# Editing a minibinder against a DUF4258 domain-containing protein

The target is a bacterial DUF4258 domain-containing protein.

Target sequence: MKSIDEIREQLKSGNFEFTRHGLKRLVERNISRAEIMETGDNAIIIEDYPDDKYSPSCLILGLTINNRPLHLQVSRRESDILTIITLYEPDQTEWIDYSQRRL

Starting binder: QINELKKEFESLYKEALSLSKQYGGQFPPSQALYNDIKGIDFDKASEEDKQEYIEEFEEGIEELKEYIEELKSQ

Predicted complex (target, then binder):
Amino acid sequence: MKSIDEIREQLKSGNFEFTRHGLKRLVERNISRAEIMETGDNAIIIEDYPDDKYSPSCLILGLTINNRPLHLQVSRRESDILTIITLYEPDQTEWIDYSQRRL
Amino acid sequence: QINELKKEFESLYKEALSLSKQYGGQFPPSQALYNDIKGIDFDKASEEDKQEYIEEFEEGIEELKEYIEELKSQ
């Protein structure tokens, strides 16, 4: 499976693509390509989904330069490009430190 | 109605997640849908997008019900 170091490098270098749903979310949520690239400096895996139906995936947390928190769900399949499945700004009512789901 | 399906899906996902943590810690099916819907304004969604979400919620609800039942039967 793709490692966090590979994910960070592909984010930093802009070497990513979107699923159709991910592309719609990018536009709807006003998240820029630059902001996604910025998360590559600090991205961490906060949930791992090895049994995802289509391919192994994970949810990562990354901060932009302006400290905007972003969650990106990405494929962990070994490939030359990172596939972003969905992305959003996490809500503090649902997440502790943007990294742990509130029960 | 799509809002009712969303509420049912969210409730089932939370139940499934709680049970998964009790029985072995893997996340339930339909994680992408659960993560995706938090920022969507369904009042602004196109009719095509709404229909796609209805189908996804219905499928996800069935998958979650089966998953919950399987966990409870072990």

Every structure and outcome here is a computed prediction, and none has been measured.

## Gln31 to Phe

What happens when Gln31, in the binder's second helix, becomes Phe?

The result is a large predicted gain, and this design becomes the running best. Gln31 lay against target Tyr49, whereas Phe31 rests on target Arg101 and hydrogen-bonds to it through the backbone. The binder shifts, bringing its Tyr13 and Leu17 onto Arg101 too. An aromatic ring plausibly suits the arginine's flat end and hydrocarbon stem.

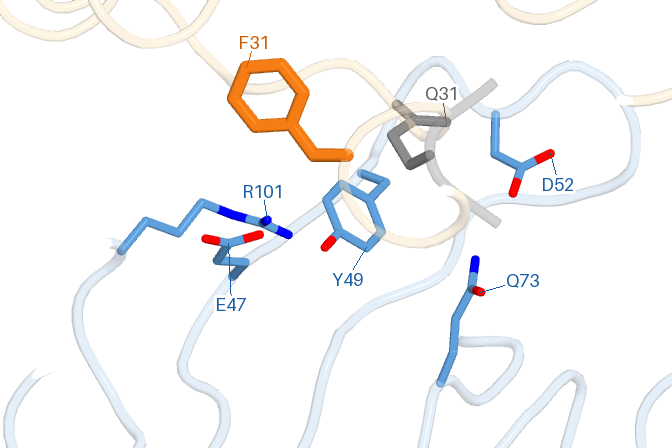
Gln31 to Phe near target Tyr49 and Arg101, with the old side chain gray, the new orange and target residues blue. Dashes in these pictures mark polar contacts in a single prediction; the description keeps to bonds found in a majority of the models.

## Leu17 to Glu and Ser18 to Ile

How does the binder's first helix take Leu17 to Glu with Ser18 to Ile?

The pair is predicted to destabilize the complex greatly. Leu17 lay against target Arg101 and Leu103, while Ser18 only grazed Leu103. The edited binder cannot be placed reliably. Putting a charge into a hydrophobic contact may be the cause, but neither edit is isolated.

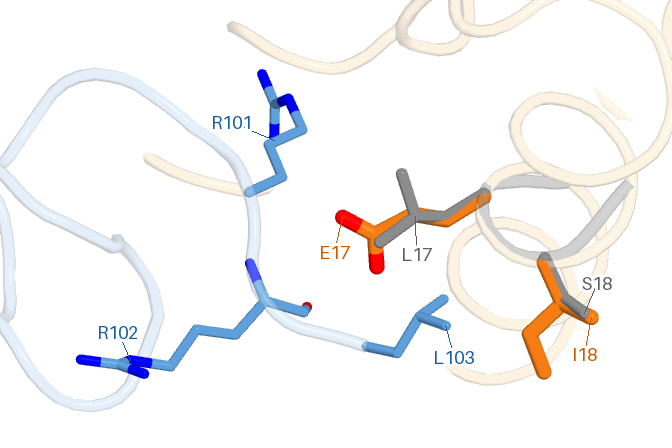
Leu17 to Glu and Ser18 to Ile, overlaid on the earlier pose beside target Arg101, Arg102 and Leu103.

## Asn35 to Ser

What does Asn35 to Ser do in the binder's second helix?

This design is predicted to bind better and becomes the running best. Like Asn, Ser touches target Tyr88 and hydrogen-bonds to target Arg101. It gives up target Trp95 but bonds to target Glu94, which loses its bond to binder Tyr34. A shorter polar group may fit this space more easily.

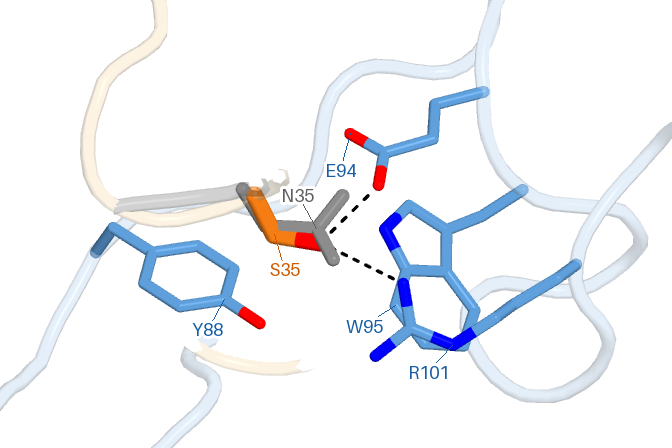
Asn35 to Ser among target Tyr88, Glu94, Trp95 and Arg101.

## Phe27 to Tyr and Asp41 to Asn

What follows from two edits in the binder's loops, Phe27 to Tyr and Asp41 to Asn?

A large predicted loss follows, with no dependable binding pose. Phe27 sat against target Glu47 and Tyr49, while Asp41 had no lasting partner. That casts suspicion on the new hydroxyl, though this design cannot separate the edits.

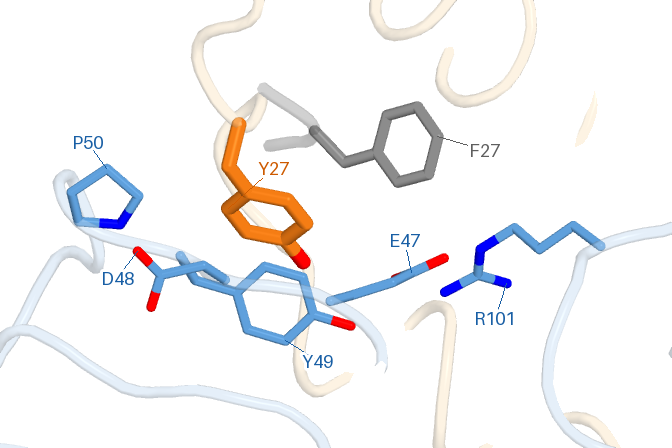
Phe27 to Tyr beside target Glu47, Asp48 and Tyr49.

## Asp36 to Gln

How does Asp36 to Gln fare in the binder's second helix?

It is computed to be highly unfavorable. Asp36 formed salt bridges with target Arg25 and Arg29. Gln still hydrogen-bonds to target His21, Arg25 and Thr86, but makes neither bridge, suggesting that this basic patch needs the charge itself.

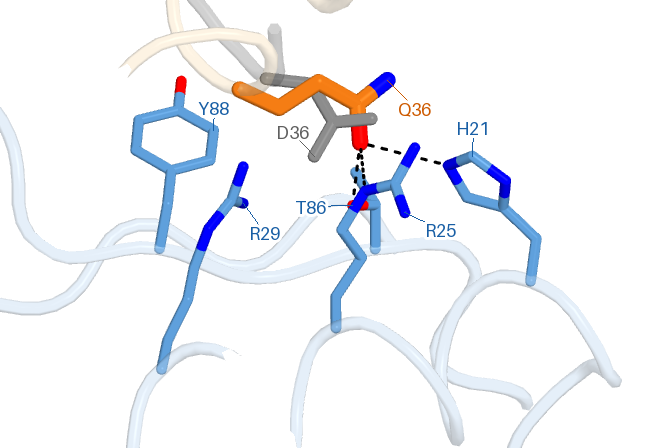
Asp36 to Gln among target His21, Arg25, Arg29 and Thr86.

## Tyr23 to Pro and Gly39 to Asp

What comes of Tyr23 to Pro with Gly39 to Asp, both in binder loops?

Together they are predicted to stabilize the complex, and both join the running best. Neither original residue held the target steadily, nor does Pro23, but Asp39 forms a salt bridge with target Arg29. Binder Gly25 and Phe27 gain backbone-to-backbone hydrogen bonds with target Asp48, while binder Lys21 and Glu48 lose contacts. The added charge, a loop shaped by proline, or both could be responsible.

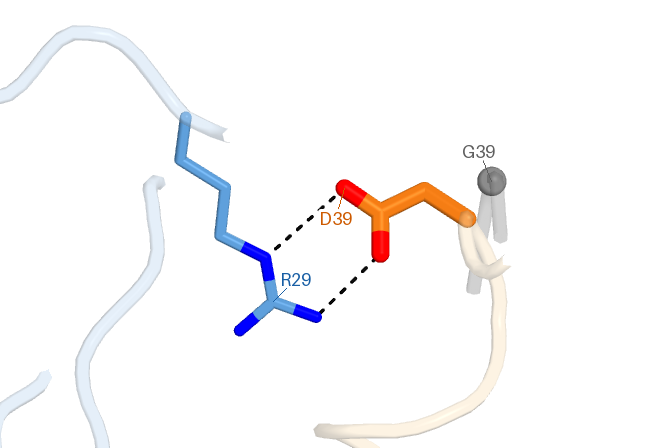
Gly39 to Asp beside target Arg29.

## Ala32 to Gln

What if Ala32, in the binder's second helix, becomes Gln?

The design is predicted to bind much worse. Ala32 nestled against target Tyr49; Gln meets target Gln73 instead, and binder Gln26 parts from target Pro50. The longer side chain probably lacks room where the methyl group fitted.

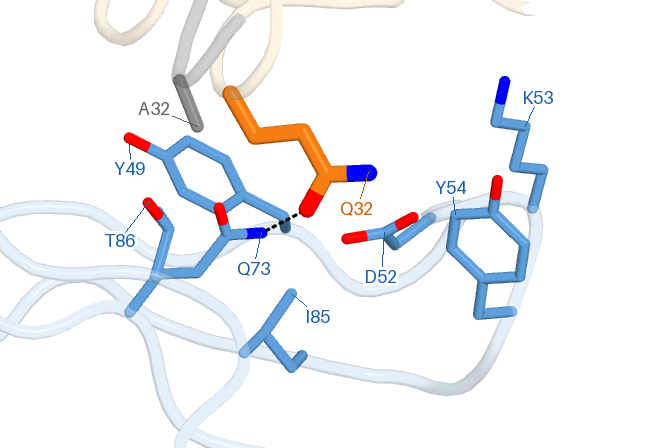
Ala32 to Gln near target Tyr49, Gln73 and Thr86.

## Tyr13 to Phe and Phe31 to Leu

How do Tyr13 to Phe and Phe31 to Leu, in the binder's first and second helices, act together?

They bring a large predicted loss and leave the binder's placement uncertain. Both original residues leaned on target Arg101 and hydrogen-bonded to it. Removing a hydroxyl and a ring may dismantle that cradle, although each edit's share is unknown.

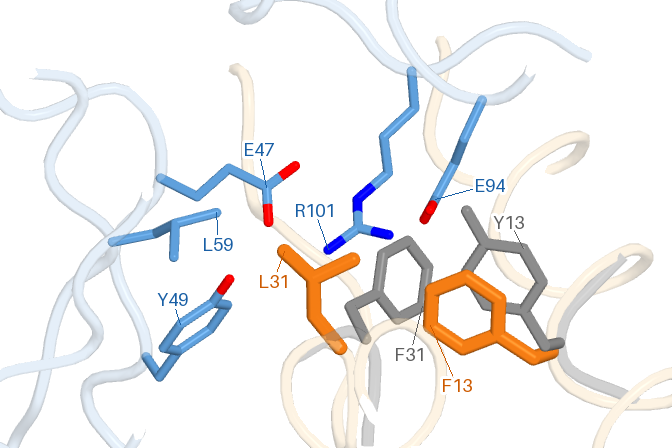
Tyr13 to Phe and Phe31 to Leu, overlaid on the earlier pose near target Tyr49, Glu94 and Arg101.

## Asn3 to His and Phe27 to Lys

What is the effect of Asn3 to His in the binder's first helix, with Phe27 to Lys in the following loop?

The combination is computed to be strongly unfavorable. Position 3 has no regular partner either way. Lys27 still touches target Glu47 and Tyr49, but the backbone bond to target Asp48 disappears, and binder Tyr13, Leu17 and Pro29 lose packing contacts. Phe may brace the loop better than flexible Lys, despite the acidic neighbors.

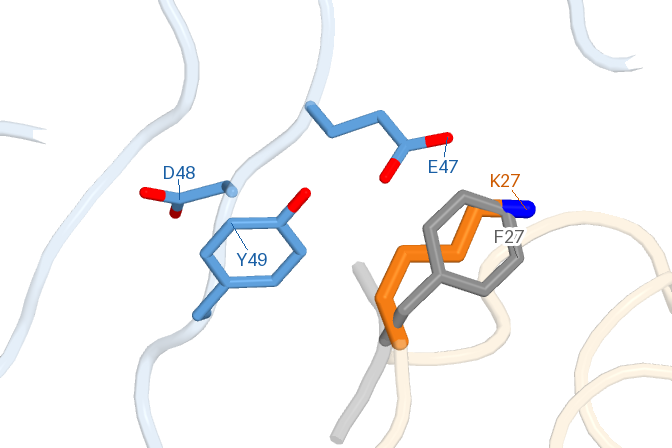
Phe27 to Lys beside target Glu47, Asp48 and Tyr49.

## Tyr34 to Leu

Does Tyr34 to Leu, in the binder's second helix, change anything?

It is predicted to destabilize the complex. Tyr34 rested on target Glu94, which Leu scarcely reaches, and binder Ser35 loses its hydrogen bond to target Arg101. New packing by binder Pro29 and Lys38 apparently does not make up for the ring.

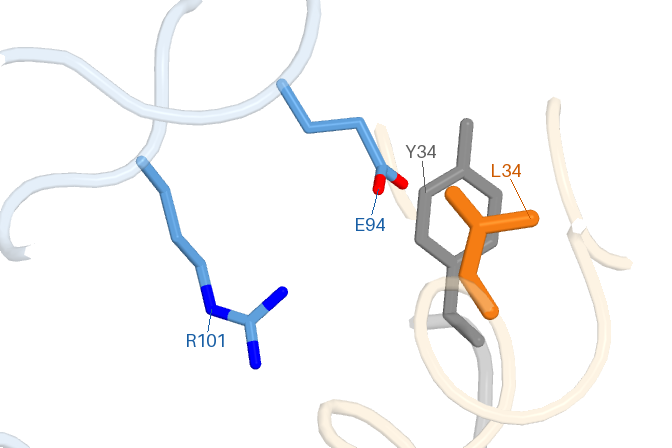
Tyr34 to Leu near target Glu94 and Arg101.

## Tyr13 to Phe and Tyr53 to Phe

What happens with Tyr13 to Phe and Tyr53 to Phe, in the binder's first and third helices?

This design is predicted to bind far worse. Tyr13 hydrogen-bonded to target Arg101, and Tyr53 to target Arg25; each Phe merely brushes its arginine. Binder Asp39 also loses its bridge to target Arg29. At least one of the hydroxyls seems important.

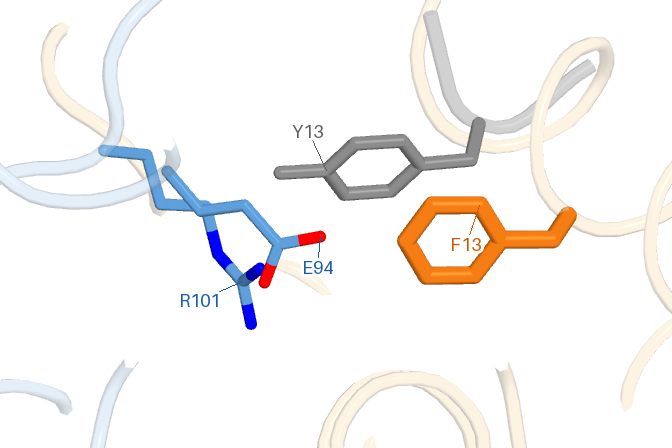
Tyr13 to Phe near target Glu94 and Arg101.

## Pro28 to Leu

How does the binder's first loop respond to Pro28 to Leu?

The predicted loss is large, and no trustworthy pose emerges. Pro28 only skimmed target Tyr49, so contacts do not explain this. Proline's rigidity may hold the loop in shape.

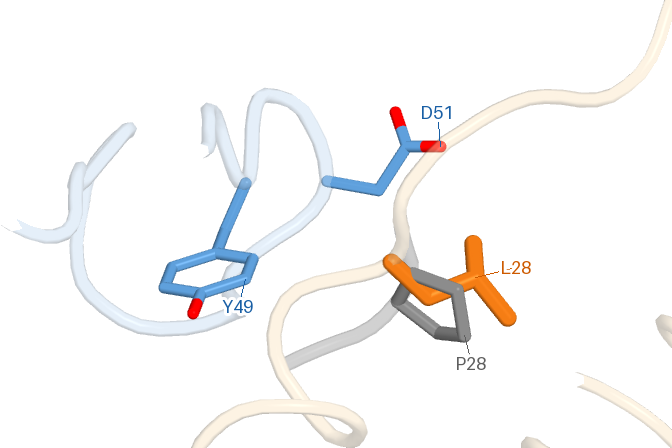
Pro28 to Leu, overlaid on the earlier pose near target Tyr49 and Asp51.

## Ser35 to His

What does Ser35 to His do in the binder's second helix?

It is predicted to destabilize the complex severely. His keeps the contacts with target Tyr88 and Arg101 and reaches target Trp95, but presses on target Glu94 without Ser's hydrogen bond. Binder Tyr13 also stops packing against Arg101. With Ser ahead of both Asn and His, the site appears to prefer a small group that bonds to Glu94.

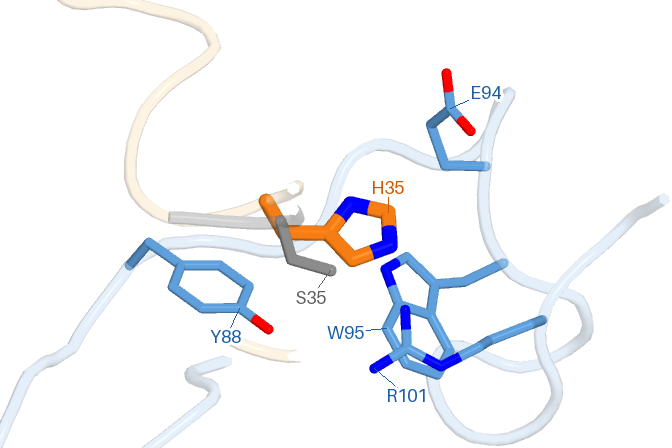
Ser35 to His among target Tyr88, Glu94, Trp95 and Arg101.

## Leu17 to Arg and Phe27 to Tyr

What results from pairing Leu17 to Arg, in the binder's first helix, with Phe27 to Tyr in the loop?

The pair is computed to be roughly neutral, so the running best stands. Arg17 preserves Leu's packing against target Arg101 and Leu103, probably through its long stem, and adds a hydrogen bond to the Arg101 backbone. Tyr27 retains Phe's contacts with target Glu47, Asp48 and Tyr49. Opposing effects could be cancelling.

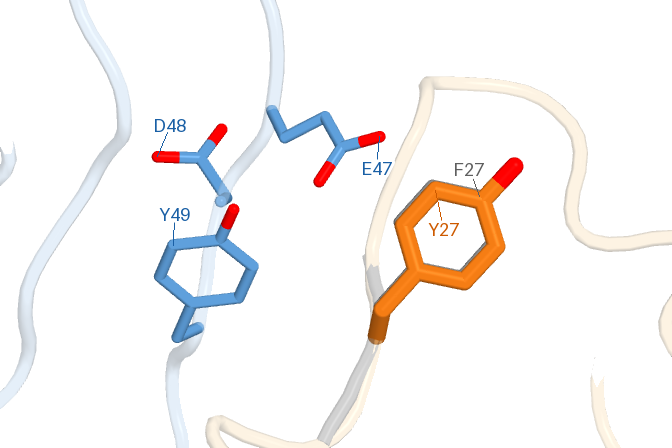
Phe27 to Tyr alongside target Glu47, Asp48 and Tyr49.

## Pro29 to Gly

What if Pro29, early in the binder's second helix, becomes Gly?

The design is predicted to bind about as well, and the edit is not kept. Pro29 lay against target Asp52, while Gly only grazes that residue and target Tyr49. This packing seems to contribute little.

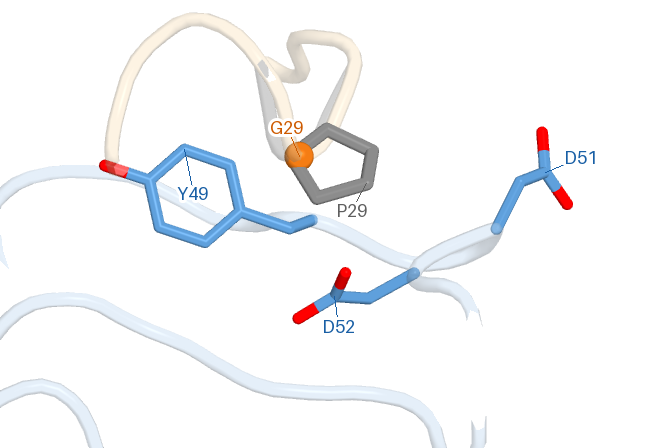
Pro29 to Gly near target Tyr49, Asp51 and Asp52.

## Phe31 to Gln

How does Phe31 to Gln, restoring the binder's original residue, fare now?

It gives a large predicted loss. Gln hydrogen-bonds to target Tyr88 and Arg101 and touches target Tyr49 and Gln73, but neither it nor binder Tyr13 packs against Arg101. Extra polar contacts seem a poor substitute for enclosing the arginine with rings.

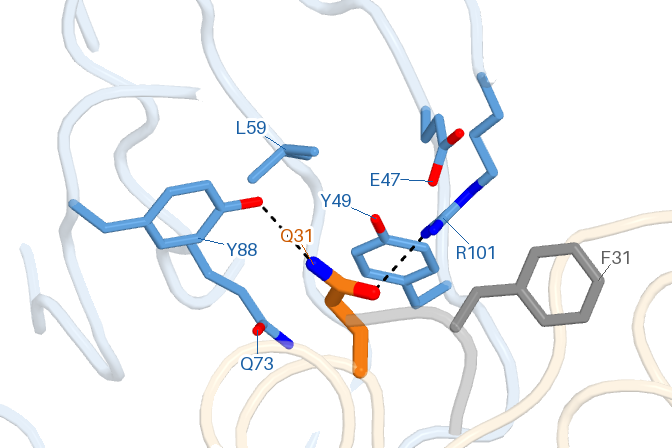
Phe31 to Gln among target Tyr49, Gln73, Tyr88 and Arg101.

## Glu59 to Gln

What is the effect of Glu59 to Gln in the binder's third helix?

There is no appreciable predicted gain or loss, and the running best keeps Glu. The salt bridge to target Lys53 vanishes, and Gln finds no steady partner. Water may compete for these charges, leaving the bridge worth little.

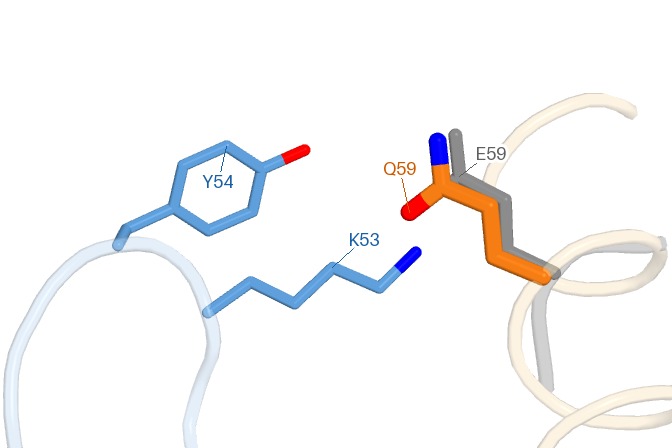
Glu59 to Gln near target Lys53 and Tyr54.

## Phe27 to Tyr

What does the binder loop edit Phe27 to Tyr do alone?

It is computed to be very unfavorable. Phe27 engaged target Glu47, Asp48 and Tyr49, whereas the Tyr design has no reliable pose. The hydroxyl appears costly in this setting. Since Tyr27 is tolerated alongside binder Arg17, that arginine probably compensates, perhaps through its extra hydrogen bond.

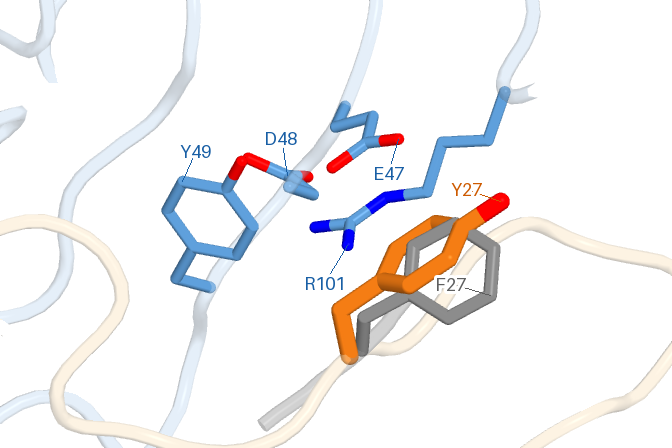
Phe27 to Tyr near target Glu47, Asp48, Tyr49 and Arg101.

## What this target wants from a binder

The best design overall carries Gln31 to Phe, Asn35 to Ser, Tyr23 to Pro and Gly39 to Asp. It is predicted to bind far better than the start, with a confidently modelled interface.

Final binder: QINELKKEFESLYKEALSLSKQPGGQFPPSFALYSDIKDIDFDKASEEDKQEYIEEFEEGIEELKEYIEELKSQ

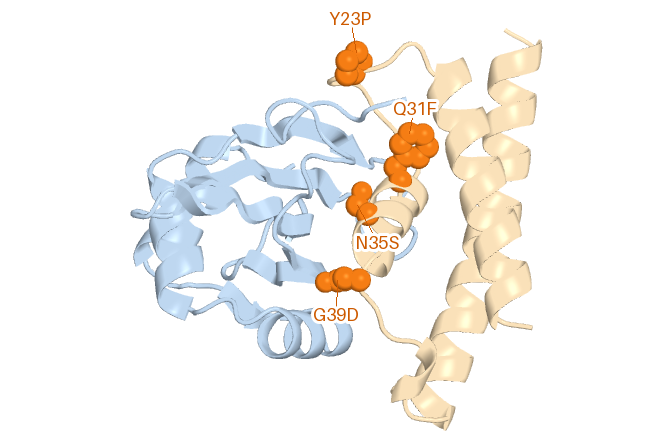
The final complex, with the target pale blue, the binder pale orange and side chains that differ from the start as orange spheres.

The predictions favor surrounding target Arg101 with the binder's aromatic Phe31 and Tyr13, a long hydrocarbon stretch at position 17 and a small, polar Ser35, while binder Tyr34 covers target Glu94. Against target Arg25 and Arg29, they favor a negative charge at binder position 36, probably supported by Asp39 and the Tyr53 hydroxyl. Along the target strand from Glu47 to Tyr49, they favor backbone pairing by a binder loop carrying Phe27 and Pro28, with a small Ala32 nearby.

The modelled losses argue against bulk at binder positions 32 and 35, neutralizing Asp36, removing the rings at 28, 31 or 34, and placing Tyr at 27 without compensation. Binder Pro29 and Glu59 appear more forgiving, even though both touch the target.